A binder for this site on a nicotinamide-nucleotide amidohydrolase family protein from Bacteroidota had to recognize a chemically mixed surface. A few nonpolar side chains lay among amides and charged groups, and whereas covering a nonpolar group is generally favorable, covering a polar one costs energy unless its hydrogen bonds to water are replaced.

Target sequence: MIDQKKLNQSAELMTSKKLTIAVAESCTSGLIQNVFSQAEDAMAFFQGGITAYNAGQKAKQLNINPIHAENCNSVSKEIAEKMALEVSKRFNSELGLAITGYAQPVPEQGIEDCFAFVSLIRSSEIMFSKRIKGDPKKKLVENQYIFIEKILDEIIKVLK

Starting minibinder, 90 residues: GPTDDELMEEFLKELSPKARRVLLAFSAKYAENGDSPGQAFIRVVNQVTEEGLKKHLESKGVSEKDVKNILFMYRAFNQIYGKNPKRYPN

The two are predicted to dock like this:
Amino acid sequence: MIDQKKLNQSAELMTSKKLTIAVAESCTSGLIQNVFSQAEDAMAFFQGGITAYNAGQKAKQLNINPIHAENCNSVSKEIAEKMALEVSKRFNSELGLAITGYAQPVPEQGIEDCFAFVSLIRSSEIMFSKRIKGDPKKKLVENQYIFIEKILDEIIKVLK
Amino acid sequence: GPTDDELMEEFLKELSPKARRVLLAFSAKYAENGDSPGQAFIRVVNQVTEEGLKKHLESKGVSEKDVKNILFMYRAFNQIYGKNPKRYPN
Repeated sequence: MIDQKKLNQSAELMTSKKLTIAVAESCTSGLIQNVFSQAEDAMAFFQGGITAYNAGQKAKQLNINPIHAENCNSVSKEIAEKMALEVSKRFNSELGLAITGYAQPVPEQGIEDCFAFVSLIRSSEIMFSKRIKGDPKKKLVENQYIFIEKILDEIIKVLK
Repeated sequence: GPTDDELMEEFLKELSPKARRVLLAFSAKYAENGDSPGQAFIRVVNQVTEEGLKKHLESKGVSEKDVKNILFMYRAFNQIYGKNPKRYPN
């Protein structure tokens, strides 16, 4: 469950600065968009978003070159940055937020941990771009909320 | 989003001239009248296995790097345009 105070603080920072946001998700499967919709006055800042759940849909919906995505194992800092830029263009928002990563282990691909790359872009400038960690012993949805809490912390840091 | 031809053109830019020529020639074998290069490659994705494509490229002397990149293209196009979702489970 998301800290409602953090959510409303990040929403207030965006609205007070007249910044709208669009979101590109992979491993969070639309949950960031759902969380943003729960903020007070969400319509003042939240423009919408896309979930691109595989490399093909990242290519089709967000202009991500799949050769680059597969060379970076489809989960990289550069992919998150491009996703953030493309979603901001698609929704004509001041901010683009993106996440790509693993909310649960994928042992058949040698992925034994939970982590994601997250990026916030403002007018083509990177506001943050970093790797965040989850917990492979937790359920998928618990890691999704862990990622979103960390994203809210970063948004507050860069917009305060 | 980009058209199938815009996607194909972006992918081809990452390949050597030899790999591009081999891939386009192979795709043309599956093309129907009026097909663009992207449409032809969609037919490859739906009619040729990944291993079959790999073996063809290797037989034509395409580098390991370019083979790997073309197989990434194959997988991406299959995720977008593939007719058999059981081949590529989520």

All structures and effects on binding were computed, not measured. Each design was made by editing the working design, the best binder up to that point, and was compared with it.

The first design changed Leu7 to Thr and Glu10 to Tyr, and it was predicted to bind less favorably than the start. Leu7, in the binder's first helix, had rested against target Ala59 and Lys60, while Glu10 only grazed target Asn65. Neither replacement could be placed reliably, so the cause remained open.

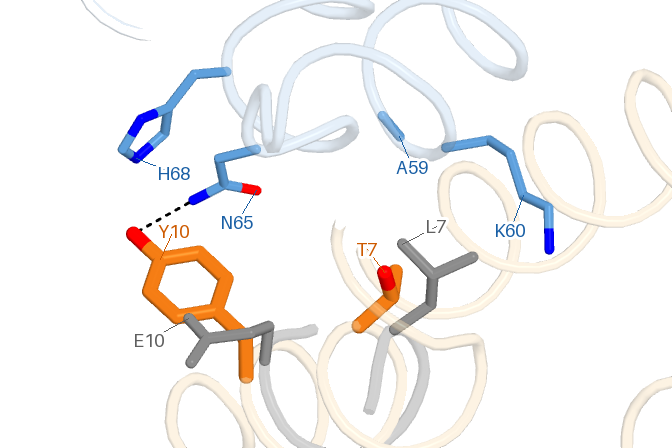
Leu7 to Thr and Glu10 to Tyr, with old side chains gray, new ones orange, and target Ala59, Lys60, Asn65 and His68 blue. Each close-up shows one of several predicted models, with close polar atoms joined by dashes; only those that persist from model to model count as bonds in the text.

Phe72 to Ser brought neither predicted gain nor loss, and was not kept. The ring, on the binder's fifth helix, had covered target Ile67, Glu70 and Asn71, whereas serine reached only Glu70. New salt bridges, from binder Asp4 to target Lys60 and binder Arg75 to target Glu70, may have offset the lost packing.

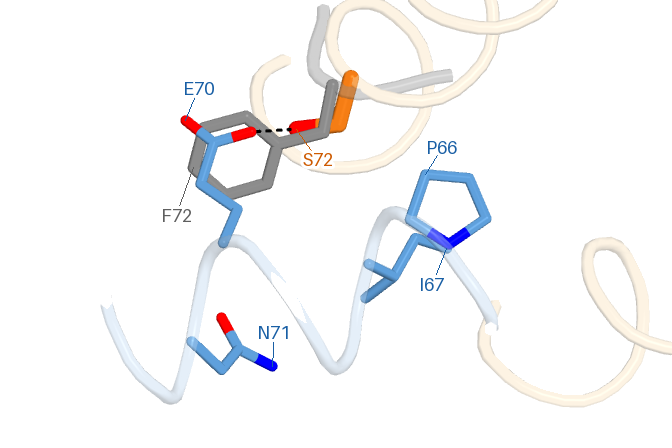
Phe72 to Ser beside target Pro66, Ile67, Glu70 and Asn71.

Phe72 to His was then paired with Ala76 to Ser, and the modelled effect was a looser hold. Both edits put polar groups where nonpolar ones had met the target, Phe72 at Ile67 and Ala76 at Pro66. That was a plausible cost, although the new geometry was uncertain.

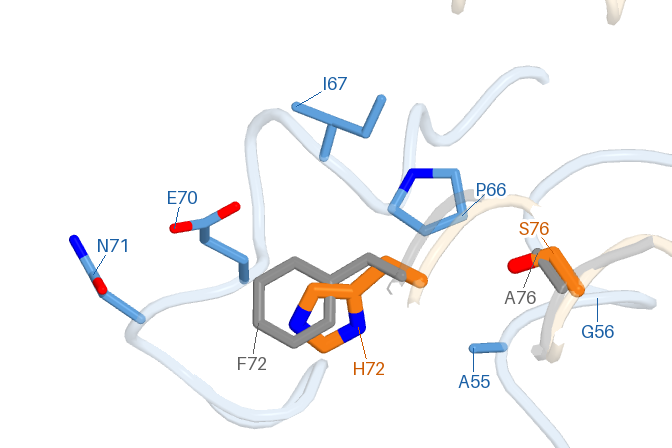
Phe72 to His and Ala76 to Ser near target Pro66, Ile67 and Glu70.

Following Gln79 to Tyr, the binder was predicted to bind less tightly. The glutamine, farther along the fifth helix, had lain against target Asn54 and hydrogen-bonded to the backbone of target Gly56. No dependable pose emerged, but a rigid ring may have been unable to reproduce that bond.

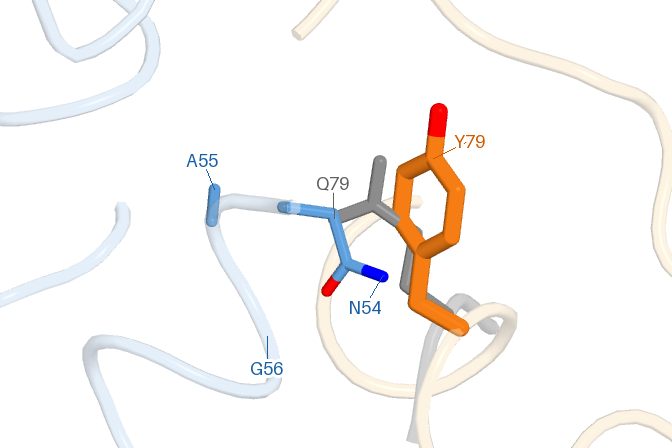
Gln79 to Tyr beside target Asn54, Ala55 and Gly56.

With Gln79 to Arg, the computed hold loosened greatly. The arrangement was again unresolved. Arginine is a capable hydrogen-bond donor, so its length or charge perhaps suited the space beside target Gly56 poorly.

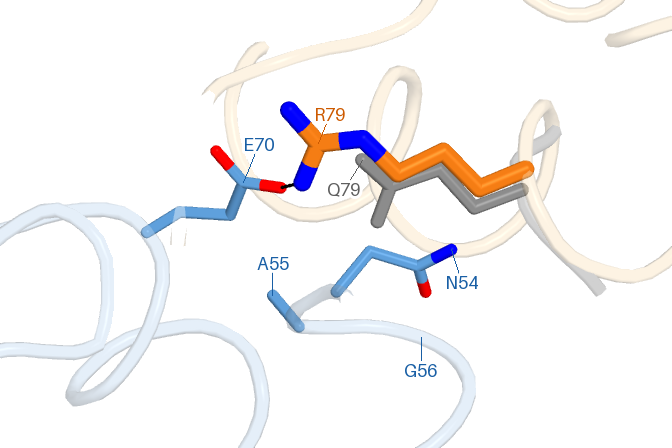
Gln79 to Arg with target Asn54, Ala55, Gly56 and Glu70.

Glu14 to His with Phe72 to Leu was expected to weaken binding. Glu14, on the first helix, had hydrogen-bonded to target Asn65, and both original residues had touched target Ile67. Without a trustworthy structure, the loss could not be assigned to either edit.

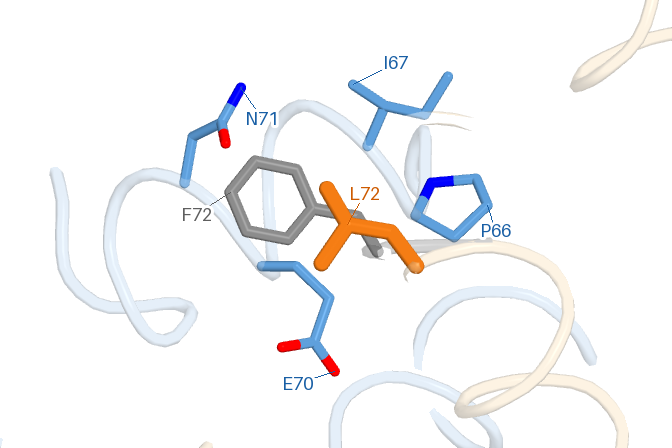
Phe72 to Leu near target Pro66, Ile67, Glu70 and Asn71.

The design with Met73 to Asn and Ala76 to Asn was computed to bind far less favorably. These fifth-helix residues had met target Ile67 and Pro66, respectively. The new amides could not be located with confidence, but those hydrocarbon side chains would offer them nothing in exchange for lost water.

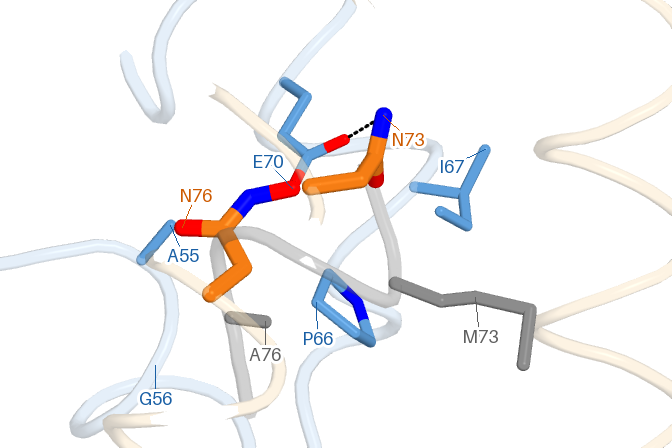
Met73 to Asn and Ala76 to Asn near target Gly56, Pro66 and Ile67.

Pro2 to Leu was predicted to bind better, and replaced the start as the working design. In the binder's N-terminal loop, proline had leaned on target Lys60 and hydrogen-bonded to it through the backbone. Leucine gave up the packing but added a bond between the two main chains, possibly because it has the backbone NH that proline lacks.

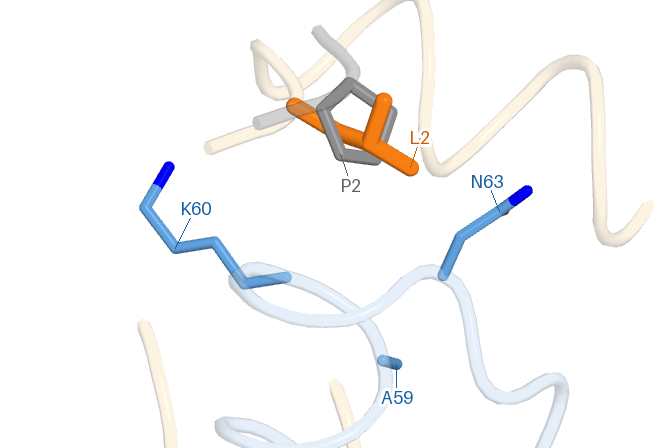
Pro2 to Leu beside target Ala59, Lys60 and Asn63.

Next came Phe11 to Leu with Phe72 to Ile, and the modelled effect was a much tighter hold. In the first helix, residue 11 moved from target Asn65 and Pro66 to Ile67, while residue 72 kept target Ile67 and Glu70 and added Pro66. Binder Leu2 also shifted its backbone bonding from target Lys60 to Ala59. Branched aliphatic groups may have fitted the nonpolar patch better than flat rings, and both edits were carried forward.

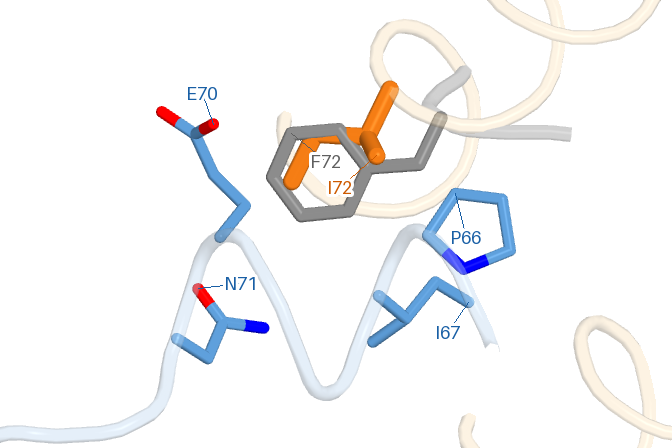
Phe72 to Ile with target Pro66, Ile67, Glu70 and Asn71.

After Leu7 to His and Ala76 to Met, the binder was predicted to bind far less tightly. Both original side chains had touched target Pro66 in the working design. Added polarity at one position or crowding at the other could have been responsible, but the pose was too uncertain to tell.

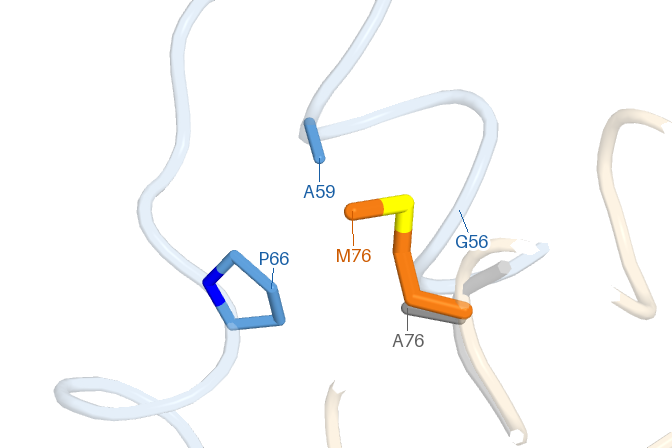
Ala76 to Met near target Gly56, Ala59 and Pro66.

With Leu2 to Pro and Leu11 to Arg, the computed hold slackened sharply. Proline lost the main-chain bond to target Ala59 and bonded to Lys60 instead. Arginine left target Ile67 to lie along Asn65 and Pro66 and bond to the Ile64 backbone. These new contacts apparently did not repay the disturbed loop and the charge placed near nonpolar surface.

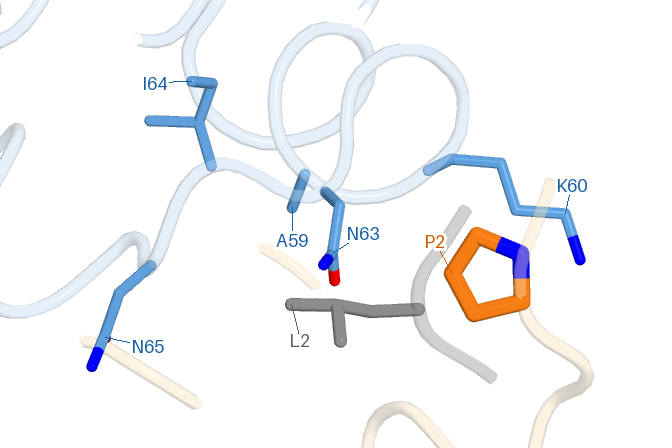
Leu2 to Pro near target Ala59, Lys60 and Asn63.

Leu2 to Val with Glu10 to Met was expected to strengthen binding, and became the working design. Val2 returned the main-chain pairing to target Lys60 and packed against Lys60 and Asn63. Met10 lay across target Asn63 and Asn65, bonding to the latter through its backbone where glutamate had used its side chain. Binder Leu7 regained target Ala59 and Lys60, and binder Tyr81 bonded to that lysine, so the benefit may have been widely shared.

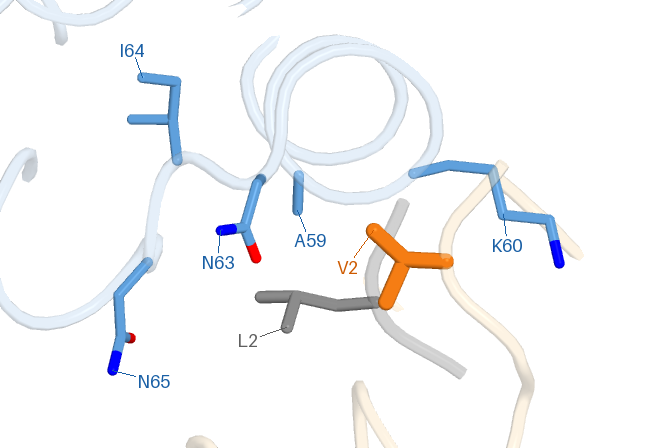
Leu2 to Val near target Ala59, Lys60, Asn63 and Asn65.

The Ile80 to Val design was computed to bind about as favorably, and isoleucine stayed. Both side chains reached from the fifth helix to target Gly56 and Lys60, suggesting that the extra carbon mattered little.

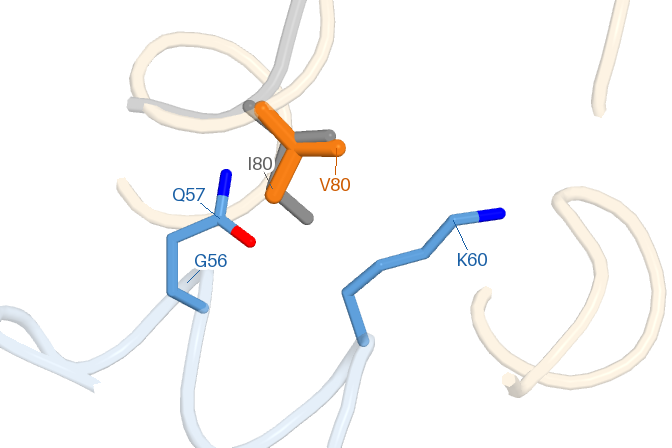
Ile80 to Val beside target Gly56, Gln57 and Lys60.

Gly1 to Glu with Ile80 to Ser was predicted to bind worse, and was dropped. Where glycine had only brushed the target, Glu1 met Lys60 and hydrogen-bonded to Gln61. Ser80 gained a backbone bond to target Gln57 but left Gly56, and binder Leu7 and Tyr81 both lost target Lys60. The new polar contacts seemed a poor trade for those given up.

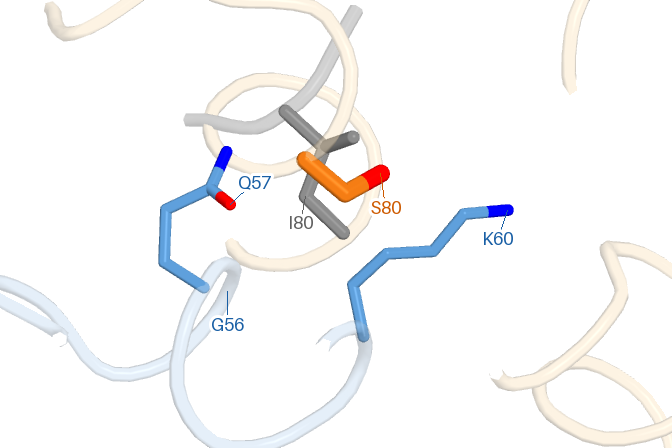
Ile80 to Ser beside target Gly56, Gln57 and Lys60.

Leu7 to Trp was combined with Gln79 to Ser, and the modelled hold was far looser. Tryptophan kept target Ala59 and Lys60 and added Gly56, while serine preserved the bond to the Gly56 backbone and exchanged packing on target Asn54 for a hydrogen bond. The contacts did not explain so large a loss.

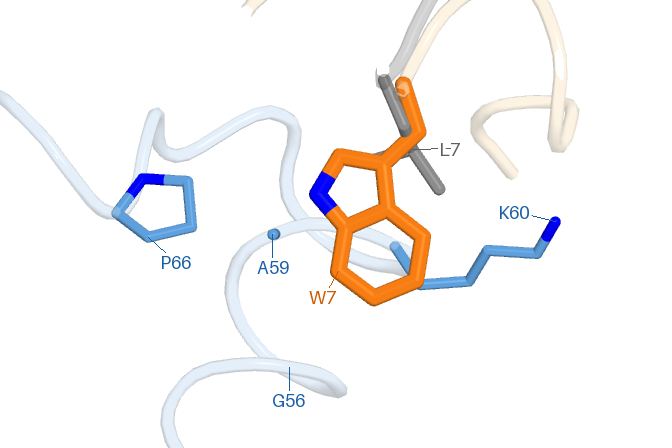
Leu7 to Trp with target Gly56, Ala59, Lys60 and Pro66.

Following Val2 to Glu and Tyr81 to Phe, the binder was predicted to bind much less tightly. Both original residues had hydrogen-bonded to target Lys60, and neither replacement kept a lasting contact with the target. Phenylalanine lacked the necessary hydroxyl, and glutamate formed no salt bridge despite its complementary charge. The loss of these bonds to the lysine probably contributed.

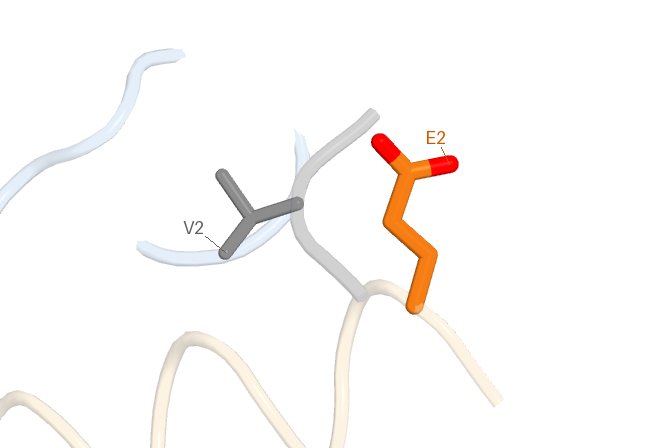
Val2 to Glu, with the old binder laid onto the new pose.

Lys55 to Glu was expected to make binding neither stronger nor weaker, and was not retained. This position on the binder's fourth helix had no persistent target contact with either side chain, which presumably made the charge reversal immaterial.

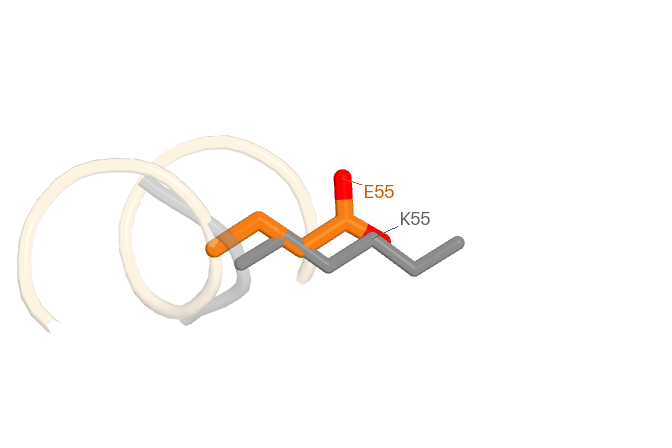
Lys55 to Glu, with no target residue close enough to be drawn.

The design with Gly1 to Val and Leu7 to Asp was predicted to bind far less favorably. Val1 settled against target Lys60, but Asp7 scarcely reached target Ala59 and Lys60, which leucine had covered. Losing that nonpolar packing was a likely cause, although the edits were not tested separately.

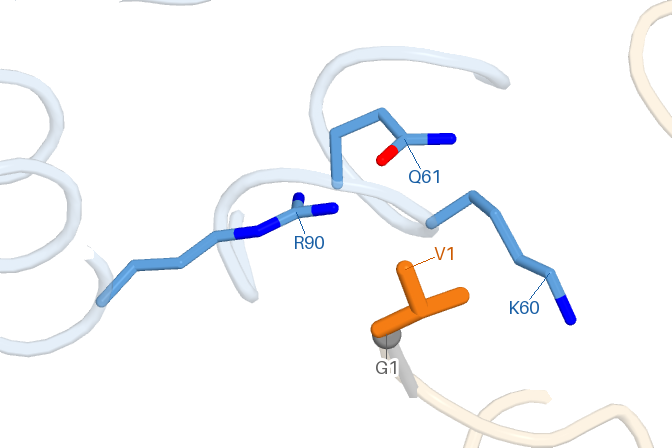
Gly1 to Val near target Lys60, Gln61 and Arg90.

The best design overall differed from the start by Pro2 to Val, Glu10 to Met, Phe11 to Leu and Phe72 to Ile. Its interface was modelled with confidence, and its predicted binding was far better than that of the start.

Final sequence: GVTDDELMEMLLKELSPKARRVLLAFSAKYAENGDSPGQAFIRVVNQVTEEGLKKHLESKGVSEKDVKNILIMYRAFNQIYGKNPKRYPN

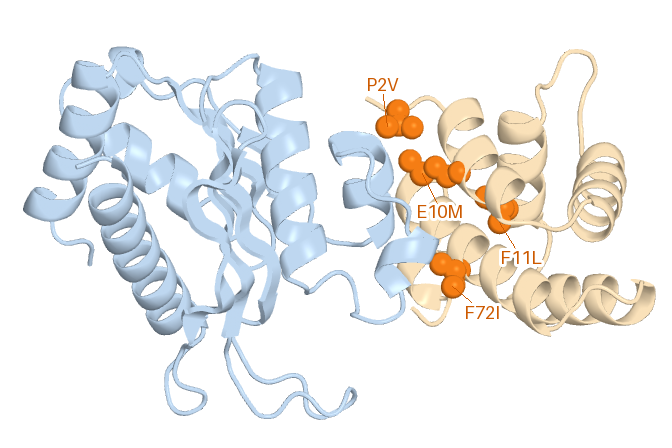
The final complex, with the target pale blue, the binder pale orange, and side chains that differ from the start as orange spheres.

The predictions favored a binder that covered target Pro66 and Ile67 with nonpolar side chains of modest size: Ile72, Met73 and a small Ala76, flanked by binder Glu14 and Asn69. Leu11 accompanied Ile72 in the large predicted gain, though it no longer touched target Ile67 at the end. Around target Lys60, they favored an aliphatic residue at binder position 2 with its backbone free to pair, leucine at 7 and isoleucine or valine at 80, supported by a salt bridge from Asp4 and a hydrogen bond from Tyr81. Binder Met10 spanned target Asn63 and Asn65, and glutamine was preferred at position 79, bonded to the target Gly56 backbone.

The predictions disfavored tyrosine and especially arginine at binder position 79. On the less direct evidence of paired edits, they also argued against polar or oversized residues at 7 and 76, polar ones at 73 and 80, charges at 2 and 11, and removal of the Tyr81 hydroxyl.